Substitutions in a minibinder against an AbiEi antitoxin

The target was the transcriptional regulator AbiEi, an antitoxin of a type IV toxin-antitoxin system from Actinomycetota, possibly a single domain of it.

Target sequence: MARPVTLVDLDGLGLPAAFSTSAALDAGLTRPLLDRLVRDGDLERLGRGLFLRREYGDGVDLDLVEIAVRAPSATICLTSALARHGLTDEIPAAVDIALPRTHWQPAVAARVAWHRFAEDTFTINRHDLPLTDYSRTATAGPTTAGQTTAGPVTIGLYSAERSIIDAFRTRGTTGSDVAIEALRRWLRDAAHHPADLLALCEHWPRTLTSLRNALEIML

Starting binder sequence: MTLEELEERMTPEELLRYFRREAERLLRRGYNYTIEVYDGEDEEDMTEEQLQEMIRRMYRNLQQPQRRR

This is the structural model for those sequences.
Amino acid sequence: MARPVTLVDLDGLGLPAAFSTSAALDAGLTRPLLDRLVRDGDLERLGRGLFLRREYGDGVDLDLVEIAVRAPSATICLTSALARHGLTDEIPAAVDIALPRTHWQPAVAARVAWHRFAEDTFTINRHDLPLTDYSRTATAGPTTAGQTTAGPVTIGLYSAERSIIDAFRTRGTTGSDVAIEALRRWLRDAAHHPADLLALCEHWPRTLTSLRNALEIML
Amino acid sequence: MTLEELEERMTPEELLRYFRREAERLLRRGYNYTIEVYDGEDEEDMTEEQLQEMIRRMYRNLQQPQRRR
Repeated sequence: MARPVTLVDLDGLGLPAAFSTSAALDAGLTRPLLDRLVRDGDLERLGRGLFLRREYGDGVDLDLVEIAVRAPSATICLTSALARHGLTDEIPAAVDIALPRTHWQPAVAARVAWHRFAEDTFTINRHDLPLTDYSRTATAGPTTAGQTTAGPVTIGLYSAERSIIDAFRTRGTTGSDVAIEALRRWLRDAAHHPADLLALCEHWPRTLTSLRNALEIML
Repeated sequence: MTLEELEERMTPEELLRYFRREAERLLRRGYNYTIEVYDGEDEEDMTEEQLQEMIRRMYRNLQQPQRRR
């Protein structure tokens, strides 16, 4: 397998796992060299003006990586989050991504349905989901670089419980069937306690009545 | 067509279904769309004023969709 002949150490230039064209040019790379690195498979192109170093990109969802890099607060939500938790068989037409209402919404190449959530509850039950398998590309032990220039790219993911509540909050646009089926599936696990779900839902009092009514019917 | 003209021809429920279909058409044509999420967004729980504001925002988002890069 042919590798590009390059005297450039991307870590030595201070380039992270994902970087823009302008960051690369500021670091001393050229556009022809960037094009060669993409052609030779050393970089993946993540859309206009954004690159991912190949050692961080094996087997990853490049659309989610682009979203995470361009929108650091991006969080998988609603039907997309429910699907990741096994709580729906629905296939969204676009990935459902939450942003705080006050944050800038970037243009991306990925197919996205943006959901602008309230700031004060945005982080409730939001967890980091690693998108890159950095353990496969990590350099063992100390290196000559002396600093960490790359870590895993992560995106937010709401917990199963938060995602059920969000589906109830938005059932006029998400669909009542999606919310009800997600709750039904969640209840199949005996370790899942309805009281914990209701306690979490106290952050959204107007939704609590609907959730309680659904639980009374299903239990 | 203006929002006032659409509201004359459609109930709020019909209008929300119409907006959803238009959003799906935009996705297929190279655009992304944006949804504002409010606490208590269940249509049955909304006041008339809240429902009208949601409709106005959805219409505005459909008029200015974000093209994918």

Every structure and every effect on binding described here is a model's prediction, presumably a reasonable guess, and none was measured.

1. The starting binder served as the template, the running best against which a variant was compared. The first variant combined Y33E, T34A and Q66E. In the binder's strand, Y33 lay against target A113 and paired its backbone with W114, while T34 hydrogen-bonded to target Q105. Loop residue Q66 hydrogen-bonded to target Q105, P106 and W114. The variant scored far below the template and could not be placed reliably. Lost packing and hydrogen bonds were plausible causes, though the three substitutions could not be separated.

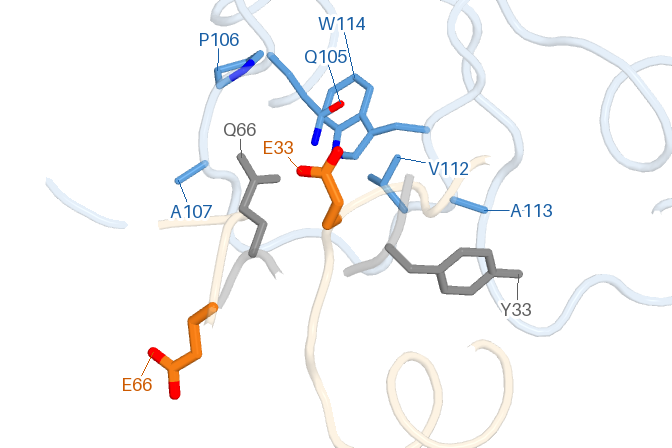
Q66E and Y33E near target Q105, P106, A113 and W114, with the variant laid onto the template's pose, old side chains in gray, new ones in orange and target residues in blue. Dashes in these pictures mark polar contacts in a single prediction; the text goes by what most predictions agree on, which may be fewer bonds.

2. V37F was paired with R68Y. Strand residue V37 rested on target F117 and T170 and made backbone hydrogen bonds to R101 and R116. In the binder's tail, R68 lay against target A109 and R111, despite sharing the latter's charge. By the score this variant was far inferior, and its binding mode was uncertain. Removing a like-charge pairing was evidently not enough, and either new ring might have fitted poorly.

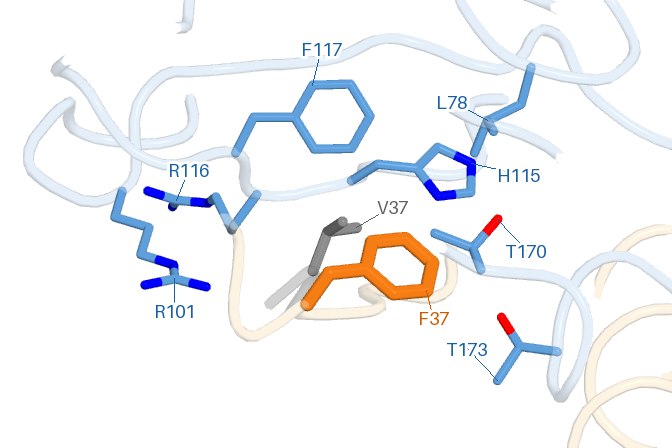
V37F among target R101, H115, F117 and T170.

3. The next substitutions were L27W, I35K and D45Q. Helix residue L27 touched target A94, and the backbone of loop residue D45 hydrogen-bonded to target R206. I35 leaned on target H115 and paired its backbone with W114 and R116. The score fell far below the template's, with no dependable pose. Lysine in the paired strand and the loss of an acid both made the binder more positive, which may have suited this arginine-rich surface badly.

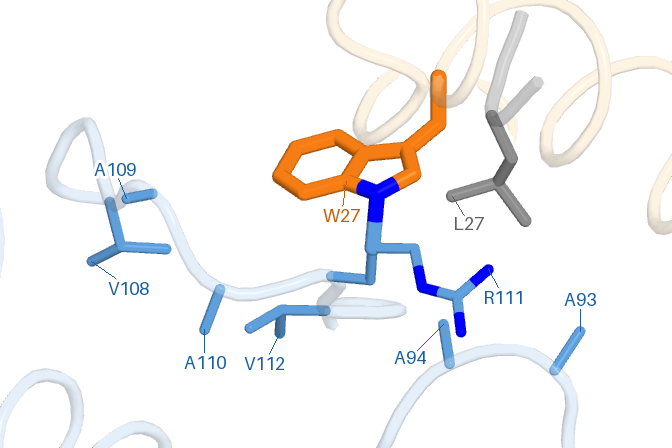
L27W near target A93, A94 and R111.

4. R20Q, V37A and Q50W were tried together. From the binder's helices, R20 hydrogen-bonded to the backbone of target G172 and T173, and Q50 to target R206. V37 sat against target F117 and T170. This combination was inferior by the score, and the model did not settle on an arrangement. Alanine probably filled less of the space beside F117, but its share of the decline was unknown.

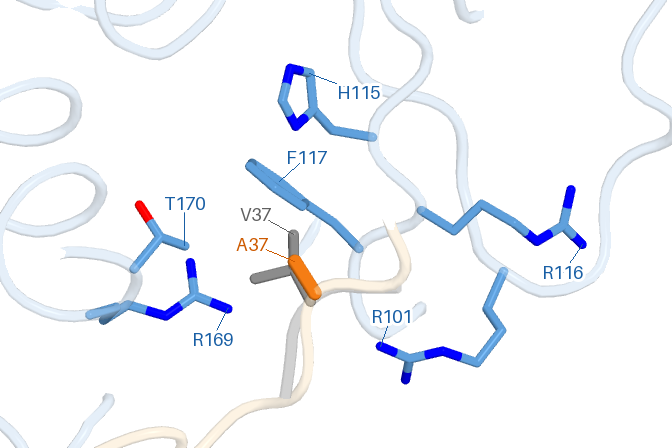
V37A beside target R116, F117 and T170.

5. This variant carried Y33D, I35N and R69K. Y33 and I35 formed the binder's backbone pairing with target W114 and R116, their side chains covering A113 and H115. Terminal R69 touched target A107 and paired with the backbone of V108. The variant scored far below the template and lacked a trustworthy pose. Aspartate and asparagine are poor strand formers, so the pairing may have come apart, though R69K could also have contributed.

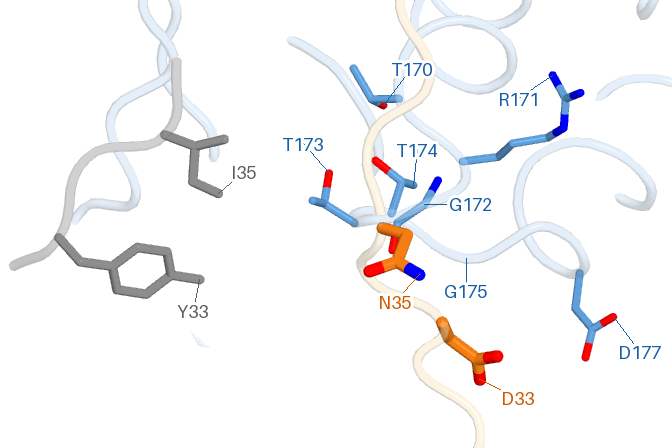
I35N and Y33D, with the variant laid onto the template's pose and target T170 through G175 and D177 drawn.

6. N32W was combined with V37A. Just before the binder's strand, N32 hydrogen-bonded to the backbone of target A110 and V112, while V37 contacted target F117 and T170. The result was far inferior by the score, and its position on the target was unresolved. Tryptophan cannot reproduce the compact donor and acceptor pair of asparagine, a likely cost on top of any packing lost at position 37.

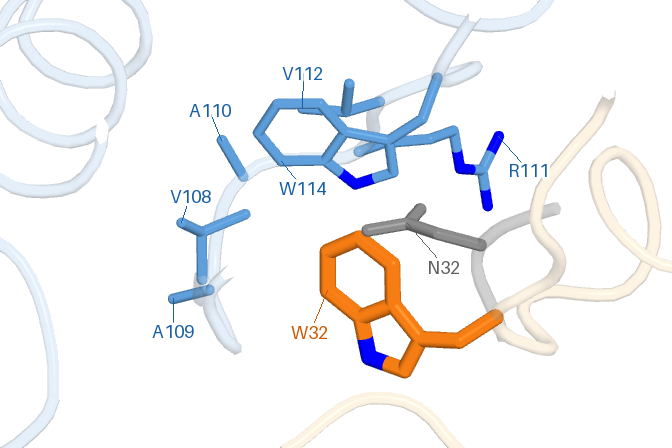
N32W next to target A110, R111 and V112.

7. N32V was then tested alone, replacing the amide that bonded to the backbone of target A110 and V112 and nestled against R111. It scored far below the template, and no convincing complex emerged. Valine is close to asparagine in size but has no side-chain hydrogen bonds to offer. This suggested that the position depended on polar contacts with the exposed target backbone.

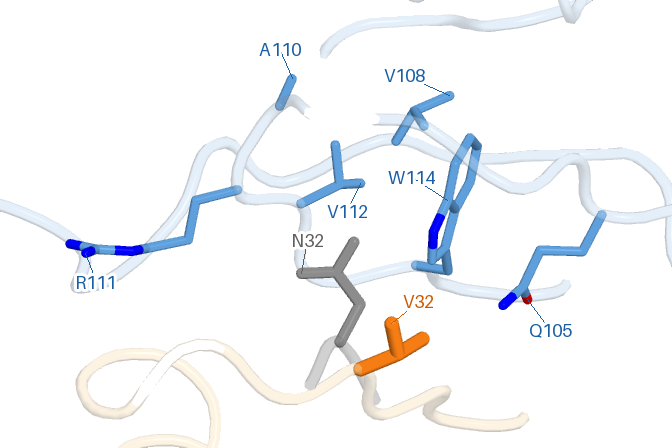
N32V beside target A110, R111 and V112.

8. E44M altered a residue in the binder's acidic loop that had no consistent contact with the target. The variant scored above the template and replaced it. M44 now lay against target R171. Arginine has a hydrocarbon stem as well as a charged tip, and flexible methionine probably supplied useful packing there without sacrificing an existing bond.

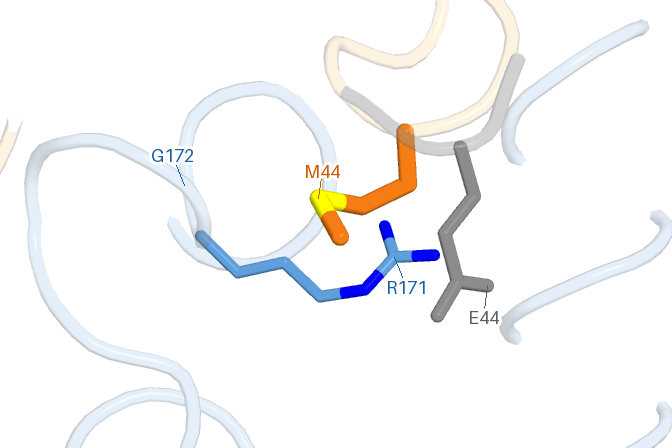
E44M near target R171 and G172.

9. On the template containing M44, D42P replaced a loop aspartate that formed a salt bridge with target R171 and a hydrogen bond with S210. By the score, it was far inferior. Proline touched target R206 but kept neither bond. Elsewhere, binder Q66 gained a hydrogen bond to target Q105, while T34 lost its packing on Q105 and E36 its salt bridge with target R116. The missing charge, proline's rigid backbone, or both probably unsettled the loop.

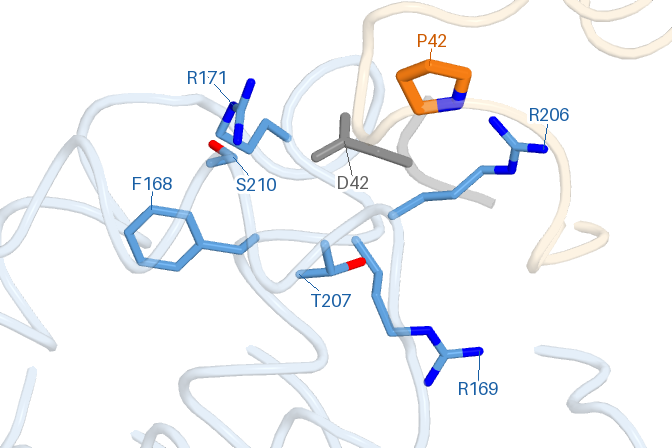
D42P among target R171, R206 and S210.

10. R28A and E43V came next. Helix residue R28 had no lasting target contact. Loop residue E43 paired its backbone with target R169, lay on T170 and hydrogen-bonded to G172 and T173. The variant scored far below the template. V43 only grazed target R169 and G172, and A28 just reached target R111. Binder T34, E36 and M58 also lost contacts. Removing the carboxylate that held the target's backbone was the likelier cause, although it was not tested alone.

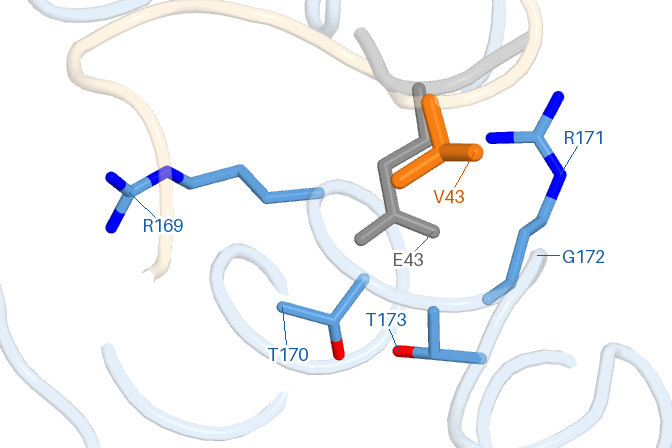
E43V beside target R169, T170, G172 and T173.

11. Q66L changed the tail glutamine that hydrogen-bonded to the backbone of target Q105 and P106 and to W114, and rested on A107. This single substitution was far inferior by the score and left the docking uncertain. Leucine offers similar bulk without the amide, so packing alone was apparently insufficient at this site.

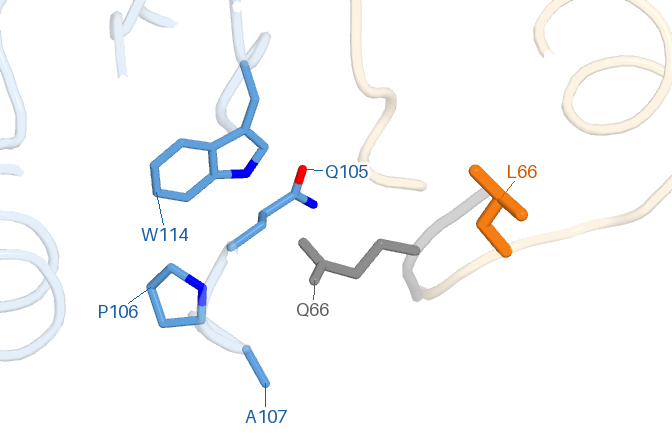
Q66L near target Q105, P106, A107 and W114.

12. Q66Y and R68F put two aromatic rings in the binder's tail. Q66 had bonded to target Q105, P106 and W114, and R68 had lain along target A109 and R111. The pair scored far below the template, without a credible pose. Loss of the glutamine amide could have been enough, given Q66L, so the effect of R68F remained unclear.

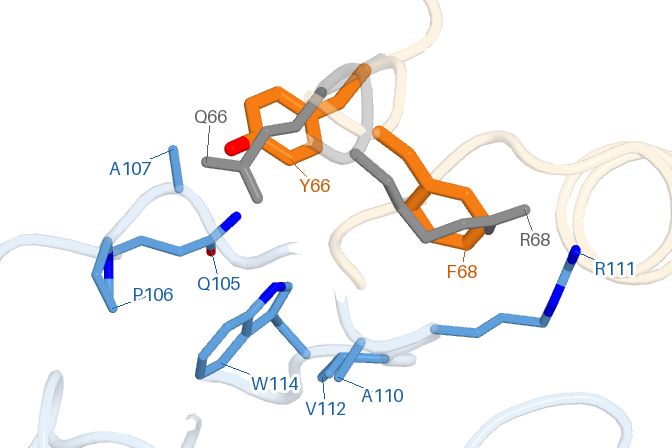
Q66Y and R68F near target Q105, P106, R111 and W114.

13. T34G and V37I both fell in the binder's strand. T34 hydrogen-bonded to target Q105 and lay against W114 and R116, while V37 touched target F117 and T170. The variant proved far inferior by the score and could not be positioned with confidence. Glycine removes the side chain and tends to destabilize strands, making it a more likely culprit than the conservative V37I.

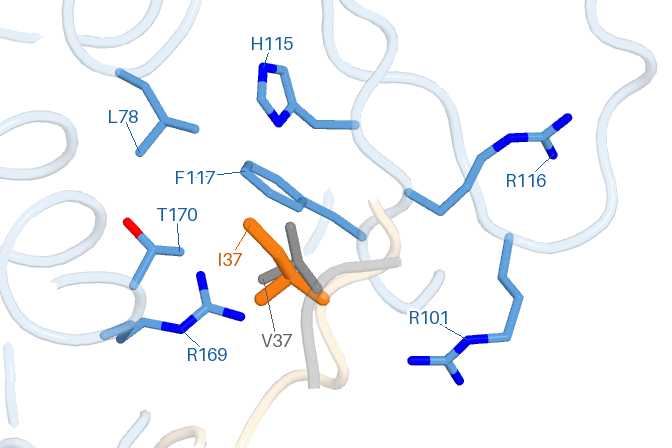
V37I among target R101, H115, F117 and T170.

14. E43D, M44E and Q66R were introduced together. E43 gripped the target segment from R169 to T173, M44 covered target R171, and Q66 bonded to target Q105, P106 and W114. The score dropped far below the template's, and no reliable pose was found. M44E undid an earlier gain, aspartate may have been too short for the bonds of E43, and arginine could not mimic the glutamine amide. Any of these could have contributed.

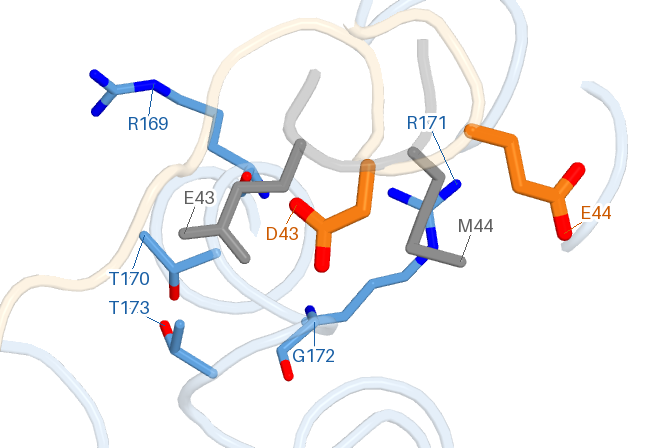
E43D and M44E near target R169 through T173, with the variant laid onto the template's pose.

15. This variant combined V37W, D39E and T47D. V37 lay against target F117 and T170, loop residue D39 touched target A118, and T47 made no regular contact. It was superior by the score and became the template. W37 kept the backbone pairing with target R116, spread across H115, F117, T170 and T173, and hydrogen-bonded to H115. E39 formed a salt bridge with target R101, while D47 stayed clear of the target. Nearby contacts shifted: binder I35 left target H115, E36 lost its salt bridge with R116, and D42 bonded to T207 instead of S210. The broad indole and its NH, which phenylalanine lacks, offered a plausible explanation, but no substitution was isolated.

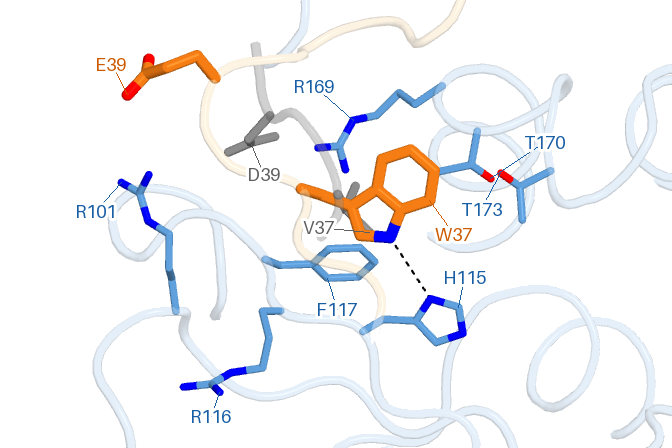
V37W and D39E with target R101, H115, F117, T170 and T173.

16. R20L and Y38D were made on the new template. R20 hydrogen-bonded to the backbone of target G172 and touched T173, while loop residue Y38 rested on target R101. The variant scored above the template, and both substitutions were carried forward. L20 kept the contact with T173 without the hydrogen bond, and D38 formed a salt bridge with R101. Binder W37 regained a backbone bond to R101, although E39 now lay by target A118 and the like-charged D120. Both substitutions made the binder more negative, so better charge matching may have explained the gain.

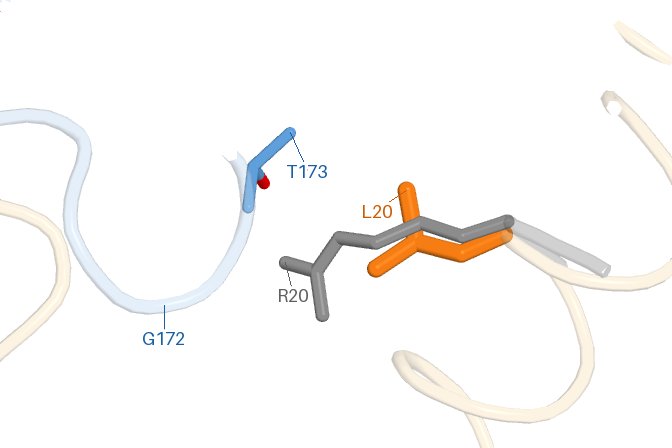
R20L beside target G172 and T173.

17. E36W was paired with D42P. Strand residue E36 lay along target R116. D42 formed a salt bridge with target R171, hydrogen-bonded to T207 and touched R169 and R206. The variant was far inferior by the score. W36 contacted target R101 and R116, and binder L27 reached target A93, but P42 had no stable contact and binder D45 lost its bonds to target R206. As in variant 9, proline probably disrupted the acidic loop, which left the effect of E36W uncertain.

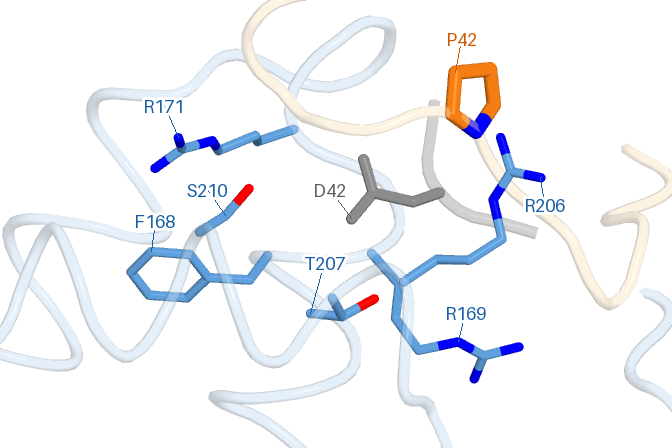
D42P near target R169, R171, R206 and T207.

The best design overall was variant 16, carrying R20L, V37W, Y38D, D39E, E44M and T47D. It scored far above the starting binder, and its interface was predicted with confidence.

Final binder sequence: MTLEELEERMTPEELLRYFLREAERLLRRGYNYTIEWDEGEDEMDMDEEQLQEMIRRMYRNLQQPQRRR

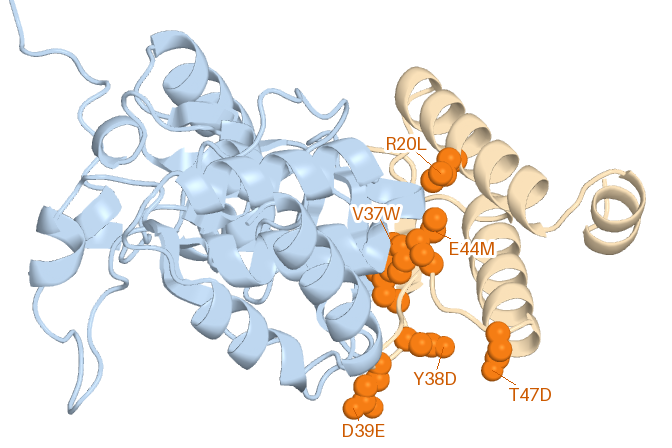
The final complex, with the target in pale blue, the binder in pale orange and the side chains that differ from the start as orange spheres.

The predictions favored a binder whose strand, from Y33 to W37, paired with target W114 and R116. Strand-forming residues suited positions 33 to 35, and variants with glycine, alanine, aspartate, asparagine or a new charge there fared badly, though always alongside other substitutions. Tryptophan at 37 covered target H115, F117, T170 and T173. The amides of binder N32 and Q66 bonded to exposed target backbone, and replacing either with a nonpolar side chain was enough to cause a large drop.

The predictions also favored acids facing the target's arginines, with binder D38 at R101, D42 at R171 and D45 at R206, while E43 held the backbone of target G172 and T173. Nonpolar packing complemented these bonds, with binder M44 on target R171, L20 on T173 and L27 on A94. Only M44 was shown to improve the score on its own. The clearest things to avoid were proline at 42 and loss of the amides at 32 and 66, followed, less certainly, by a shorter or nonpolar side chain at 43.